The target is the DUF4907 domain-containing protein from Flavobacterium sp. 9R.

Target sequence: MIINVLTKNCWQNGQQFLKIKYKNGLPALVFAFFLYACSPKKEYQLETIKVNNGWGYTITLGDKTIIKQTIIPVISKEKSFETEKDALKLGTLVVDKLNHDLSPTITKKDIILLAIKI

Starting binder: DETVFAGIEPDSNGNLSKLQIYYDDDDDFVILNIQVGGKRERFRLSREEAKRRAREVAAKLSPEQARVVELMIRDL

The two are predicted to dock like this:
Amino acid sequence: MIINVLTKNCWQNGQQFLKIKYKNGLPALVFAFFLYACSPKKEYQLETIKVNNGWGYTITLGDKTIIKQTIIPVISKEKSFETEKDALKLGTLVVDKLNHDLSPTITKKDIILLAIKI
Amino acid sequence: DETVFAGIEPDSNGNLSKLQIYYDDDDDFVILNIQVGGKRERFRLSREEAKRRAREVAAKLSPEQARVVELMIRDL
Repeated sequence: MIINVLTKNCWQNGQQFLKIKYKNGLPALVFAFFLYACSPKKEYQLETIKVNNGWGYTITLGDKTIIKQTIIPVISKEKSFETEKDALKLGTLVVDKLNHDLSPTITKKDIILLAIKI
Repeated sequence: DETVFAGIEPDSNGNLSKLQIYYDDDDDFVILNIQVGGKRERFRLSREEAKRRAREVAAKLSPEQARVVELMIRDL
């Protein structure tokens, strides 16, 4: 018996279960196999937060906080984001990096390209 | 010469409060800020020593946070 531990992309086949769902309704046996053979992929989730003098963001994975960023990175002054939009822009970049297995580091170019108010 | 900042601010449990890494591409040294509870430490380390110290910190974190630390230092 092989309970296939698929590496990470048991959903990659365009959700085979969904394709089967089109053709013949609810084939329960196939559905059960996919549930047992797949682990759902965890996703990083971003939330903005209000802090004393501005905004920041948190990034969670499941119910765990991974990153809490309450100041604009890179600049020498410890200053929170002026707007929720700026916190969201930078946090979105960080989440995108994490989802692609990239370092969540931020450079001065990132701040400039995203037009973060400093 | 870019200044790069990355940081982890933990929950309210008081274990690791902060890990921040600052470096410039044209500098052989890295600034590593670590805060555990109320004690702050700031180190100026070679890139290799900064990786080693960051991994010592990561050993005390959740697996999810440790992965983020490994991503932060991979290109250091």

All structures and binding effects described here come from prediction, not measurement.

## R67K and L71M

Is the binder with R67K and L71M, both in its second helix, predicted to bind worse than the starting design? No, it is about equivalent. Lysine keeps the salt bridge to target D101 but drops arginine's hydrogen bond to target Y44. Methionine extends its packing to target L102 and S103, perhaps compensating. The starting design remains the template, the best so far, on which each candidate is built.

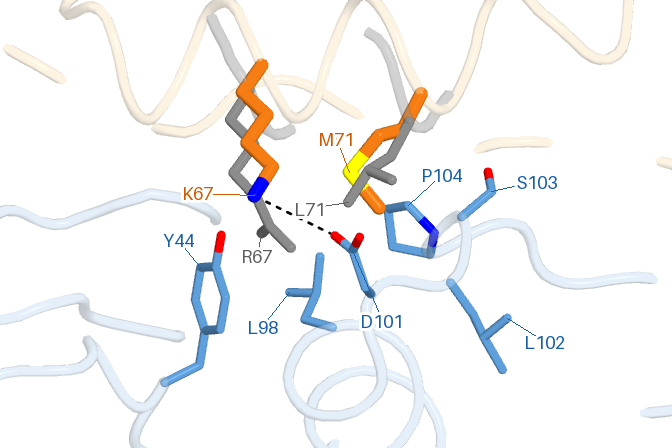
R67K and L71M near target Y44, D101, L102 and S103, with old side chains gray, new ones orange and target residues blue. Dashes in these pictures mark polar contacts in a single prediction; the discussion ignores those that don't recur across predictions.

## F5L and Q20W

What is the computed verdict on the strand mutations F5L and Q20W? Neutral. Leucine rests on target T105, which phenylalanine only grazed, and tryptophan reaches target I71 and E78. The added contact brings no clear gain, and neither mutation is kept.

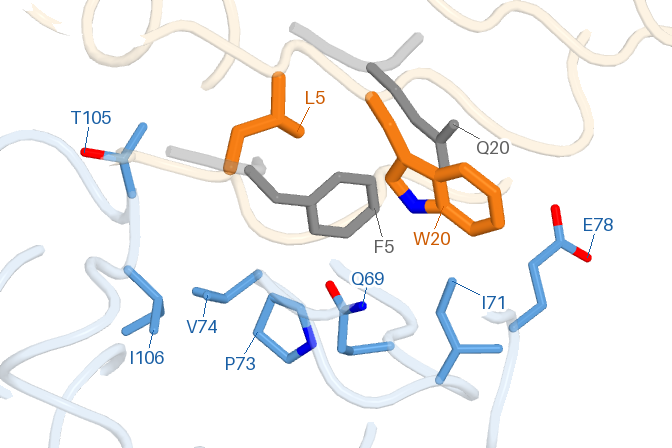
F5L and Q20W near target I71, E78 and T105.

## E64F

What happens to predicted binding with E64F? It falls sharply. This helix glutamate pairs with target K42 and lies against target L61; with phenylalanine, no reliable pose emerges. A bulky, uncharged ring probably suits this lysine-flanked site poorly.

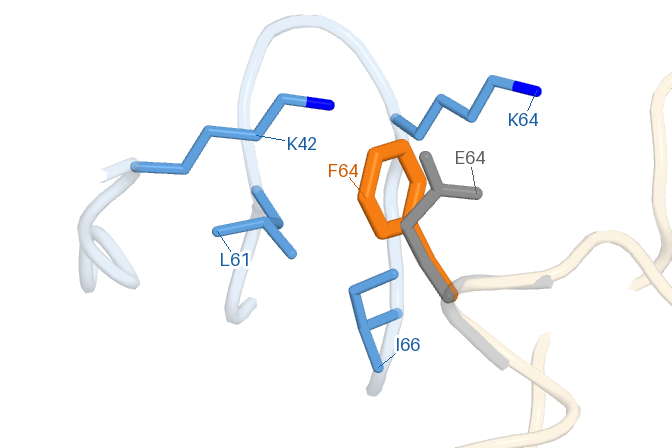
E64F, laid onto the earlier pose, near target K42, L61 and K64.

## E2L and R67K

Do E2L and R67K do anything to modelled binding? Not really. Leucine in the opening loop settles on target T107, which glutamate merely brushed. Lysine again holds target D101 without Y44, suggesting that the Y44 hydrogen bond is dispensable. The template stands.

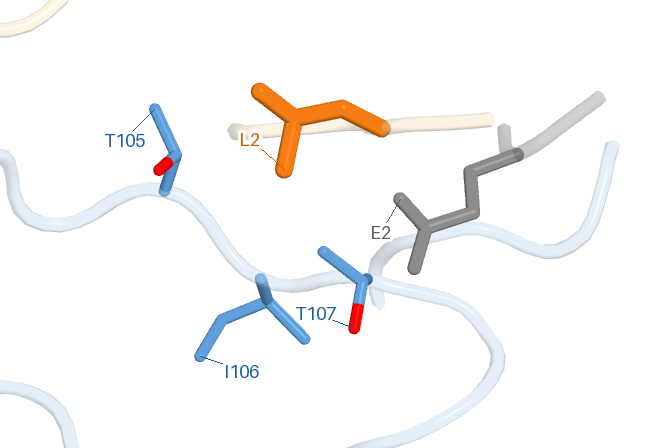
E2L near target T105, I106 and T107, with the old binder laid onto the new pose.

## I8M and P10F

Would I8M and P10F compromise the binder's predicted hold? Unlikely; it is expected to tighten, and this candidate becomes the template. In the first strand, isoleucine only skimmed target I66, whereas flexible methionine nestles against target I67. The loop phenylalanine lightly touches target T65 and I66. Binder E9 gains backbone hydrogen bonding with target K68, and binder E2 with target K108 and K109. Removing proline may free the backbone, but either mutation could be responsible.

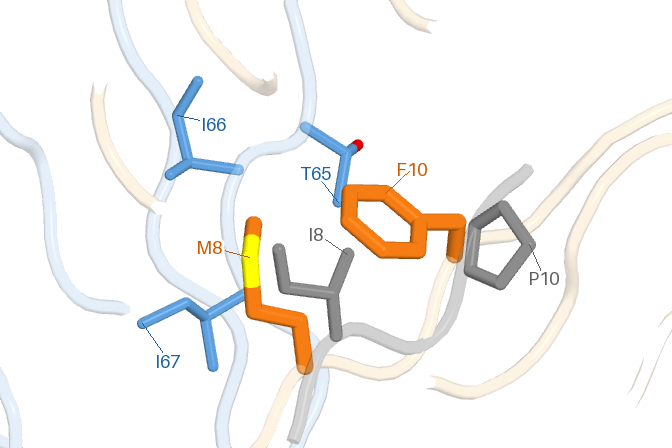
I8M and P10F near target T65, I66 and I67.

## E2S and M8A

Is a candidate with E2S and M8A worth synthesizing, if the goal is tighter predicted binding? No, it is expected to bind worse. Serine gives up glutamate's hydrogen bonds to target T107, K108 and K109, and alanine hardly reaches target I67. Both side chains shrink, so the blame cannot be divided.

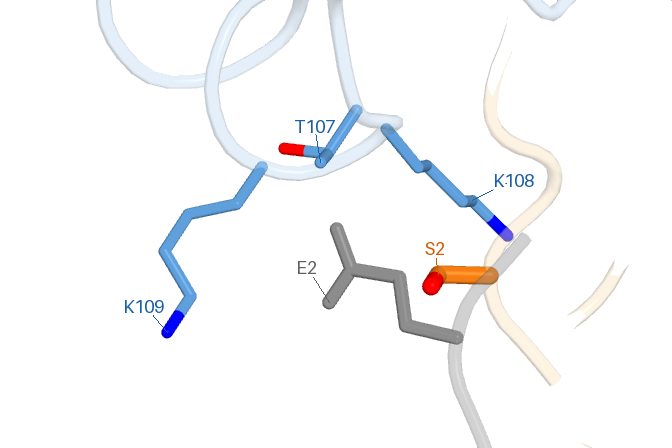
E2S near target T107, K108 and K109.

## Q65M and M72T

Is the variant with helix mutations Q65M and M72T expected to bind worse? Yes. Methionine at 65 lies against target I66 but cannot replace glutamine's hydrogen bond to the target T65 backbone. Threonine at 72 seems too short to cover target P104 as methionine did.

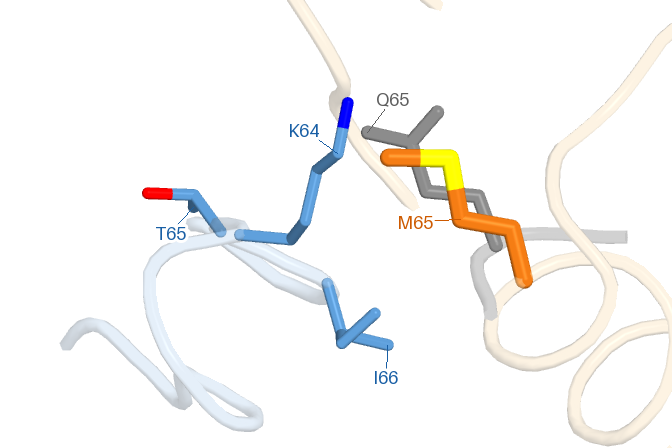
Q65M near target K64, T65 and I66.

## M8Q and E9Q

And the predicted verdict on M8Q with E9Q? Detrimental. Binder Q8 still meets target I67, though a polar amide is probably a poorer partner for it. Binder Q9 keeps the backbone pairing with target K68 but loses its packing there and the hydrogen bond to target T70.

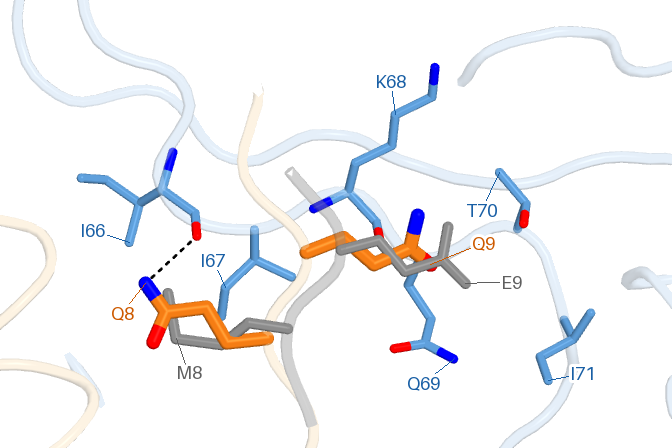
M8Q and E9Q near target I67, K68 and T70.

## Y23S

Where does computed binding go with Y23S? Down. This second-strand tyrosine only grazes target T105, and serine makes no lasting contact. So small a change hardly explains the result; the ring may support the binder's own fold.

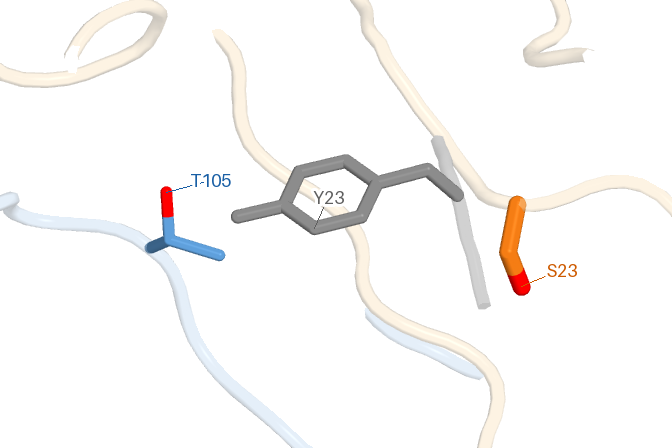
Y23S near target T105.

## E2D and A6Y

Do E2D and A6Y affect predicted binding at all? Yes, they weaken it. The shorter aspartate loses glutamate's contacts. Tyrosine adds packing against target I106, but neighboring binder F5 loses its backbone pairing with that residue, and binder V4 leaves target T105. The large ring may push the strand out of place.

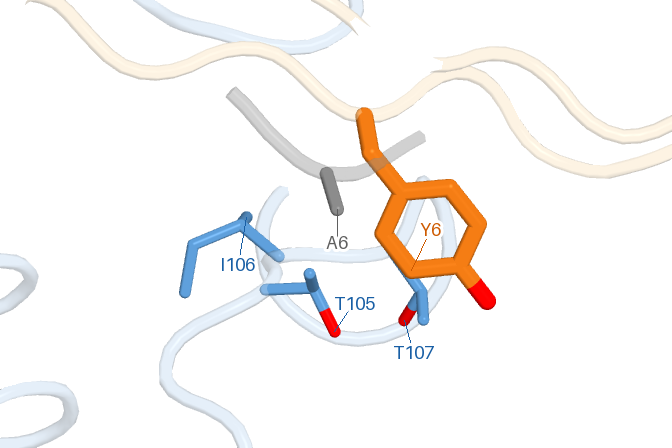
A6Y near target T105, I106 and T107, with the old binder laid onto the new pose.

## D11K

Would D11K loosen the binder's modelled grip? Yes, it likely would. Neither side chain at this loop position touches the target consistently, though binder E2 loses its bonds to the target backbone. Direct contacts offer no explanation; repulsion from nearby target K68 is one possibility.

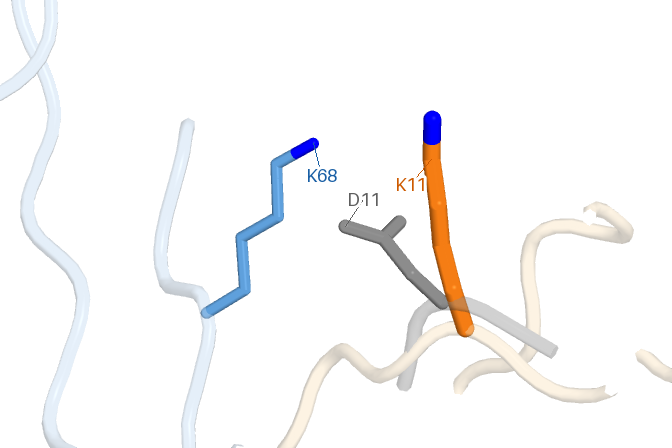
D11K near target K68.

## S12D and G14D

Are the loop mutations S12D and G14D worth making? Yes, predicted binding improves, and both enter the template. Neither position makes steady target contact before or after, although binder L71 now leans on target L102. The aspartates may shape the loop or complement the target's many lysines.

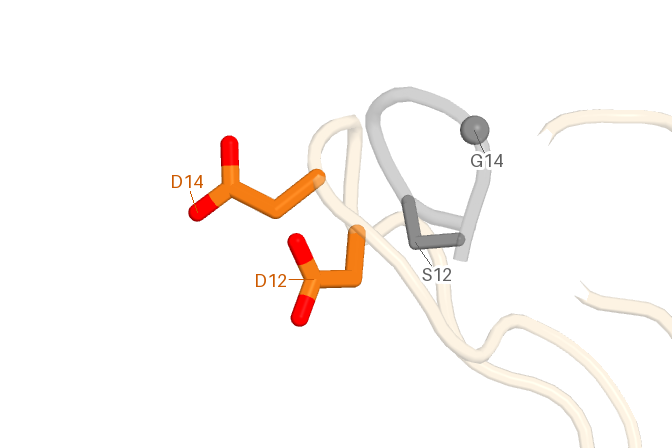
S12D and G14D, with no target residue close enough to draw.

## T3L and F5A

Is the candidate with T3L and F5A predicted to bind worse? Yes, far worse. Loop position 3 stays marginal. In this template, binder F5 sits against target Q69 and P73, and alanine keeps only the backbone pairing with target I106. Lost bulk is the likelier cause, consistent with leucine being tolerated earlier, though T3L is not tested alone.

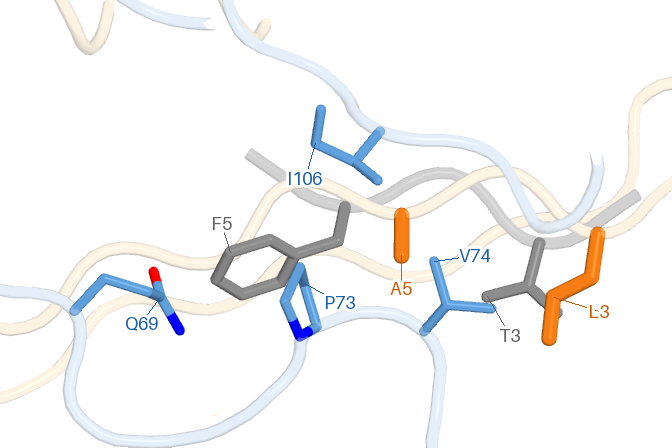
T3L and F5A near target Q69, P73, V74 and I106.

## V4L and E64D

How are V4L and E64D judged in the model? Strongly detrimental. Valine, a natural strand former, rests on target T105 and T107; leucine leaves both and only brushes target V74. Binder D64 retains glutamate's contacts with target K42 and L61, so suspicion falls more on the strand, without proof.

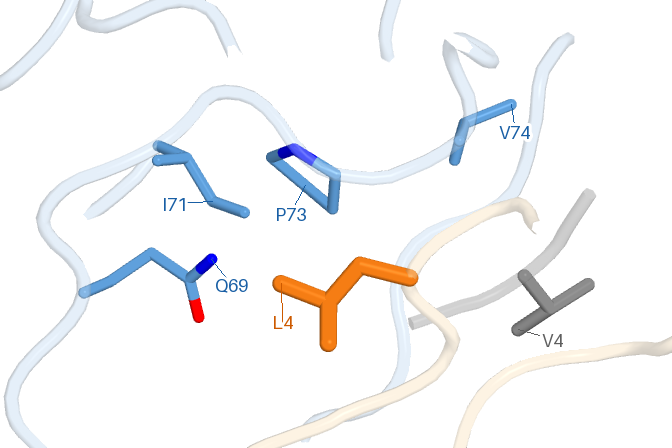
V4L near target Q69, I71, P73 and V74, with the old binder laid onto the new pose.

## Q20H

What does Q20H do to predicted binding? It raises it, and histidine joins the template. Glutamine had no stable partner, while the flat ring lies against target I71. Binder F5 also gains packing with target I106, and binder E9 a hydrogen bond to target T70. Tryptophan reached I71 without a gain, but alongside F5L and on another template, so ring size may not be the difference.

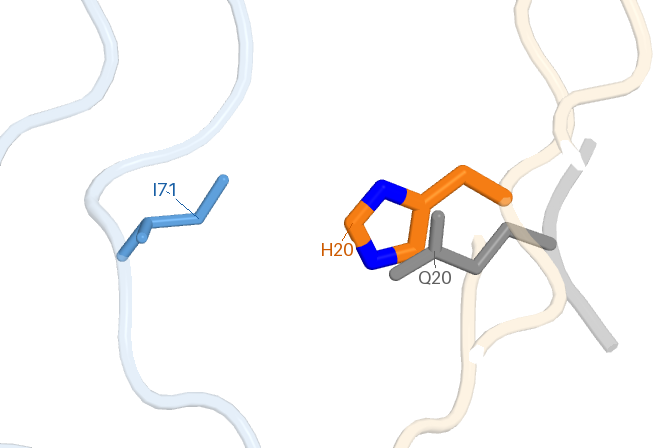
Q20H near target I71.

## D12F and E64D

Do D12F and E64D change anything? Yes, modelled binding weakens. Position 12 remains away from the target, but binder F10 slips off target T65 and I66. Binder D64 forms a salt bridge with target K42 and keeps L61, yet loses glutamate's packing on target K64. Either mutation could carry the cost.

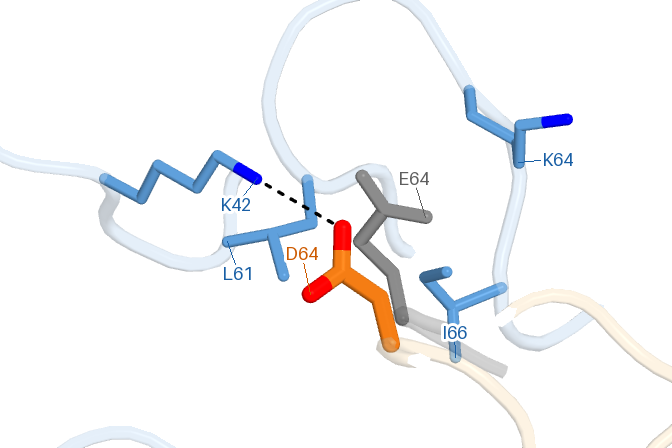
E64D near target K42, L61 and K64.

## D14L and D75L

Would D14L and D75L undermine the predicted hold on the target? Yes, severely. In the current template, binder D14 hydrogen-bonds to target T65, which leucine's side chain cannot do, and binder E9 and F10 lose contacts too. Near the binder's tail, L75 sits more closely on target S103. Removing negative charge at both sites may also hurt.

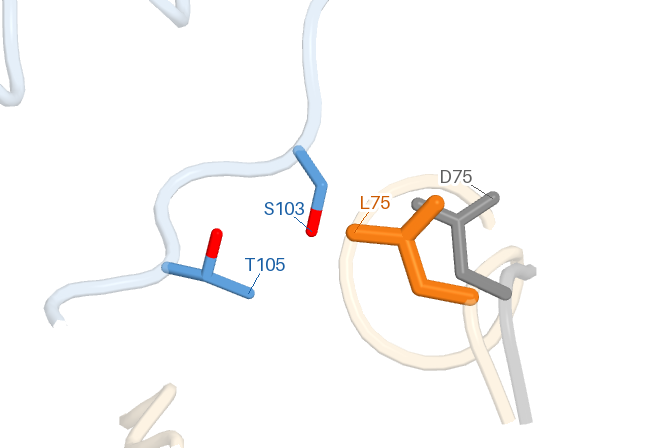
D75L near target S103 and T105.

## M8F

Is the M8F variant worth synthesizing, going by its computed affinity? No, it is expected to bind far worse. Phenylalanine keeps target I67 and adds P104, but binder F5 loses its packing against target Q69 and I106. The rigid ring probably displaces the strand, where methionine can bend to fit.

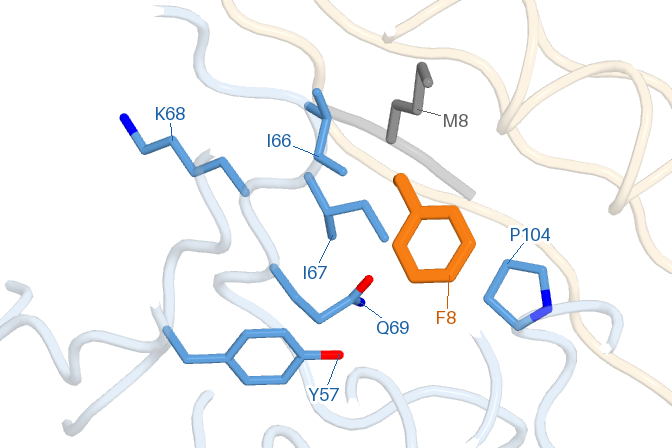
M8F near target I67, Q69 and P104.

## E2K and R67H

Is predicted binding worse with E2K and R67H? No, it is about the same, and the template stays. Lysine abandons glutamate's contacts with target T107, K108 and K109. Histidine loses target Y44 and trades the salt bridge with target D101 for a hydrogen bond. Binder E2 thus looks dispensable, which hints that M8A and A6Y drove the earlier losses.

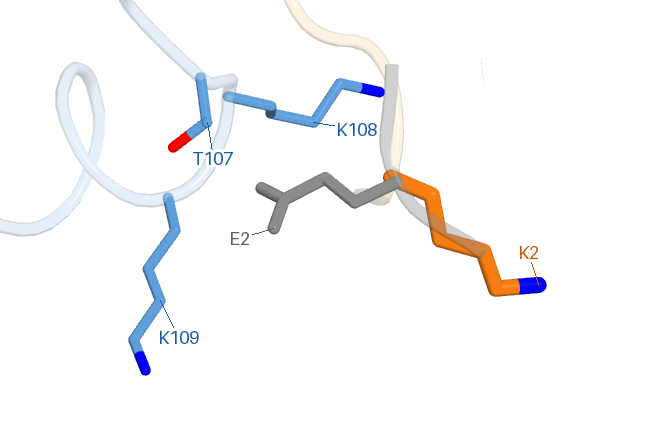
E2K near target T107, K108 and K109.

## What the target wants

The best design carries I8M, P10F, S12D, G14D and Q20H. It is predicted to bind far better than the start, with a confidently modelled interface.

Final binder: DETVFAGMEFDDNDNLSKLHIYYDDDDDFVILNIQVGGKRERFRLSREEAKRRAREVAAKLSPEQARVVELMIRDL

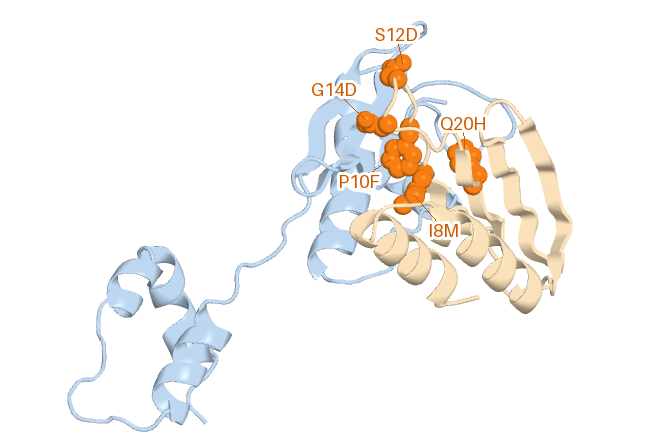
The final complex, with the target pale blue, the binder pale orange and side chains that differ from the start as orange spheres.

The predictions favor a binder whose first strand and following loop pair with the target backbone at I106 and K68. Along that stretch they favor valine at 4, a sizable hydrophobe at 5, a small residue at 6 and flexible methionine at 8, against target I67. In the loop, they favor glutamate at 9 for target K68 and T70, phenylalanine at 10 over target T65 and I66, and aspartates at 11, 12 and 14. In the second strand, they favor H20 on target I71 and retaining Y23.

On the helix, the favored residues are E64 beside target L61 and K64, Q65 bonding to the target T65 backbone, and M72 on target P104. Position 67 seems to accept various hydrogen-bond donors for target D101, and position 2 appears forgiving. Many of these preferences rest on paired mutations and remain tentative.

The predictions argue most clearly against phenylalanine at 8 or 64, lysine at 11 and serine at 23. They also discourage adding bulk merely to gain contact, since a new contact can cost its neighbors theirs.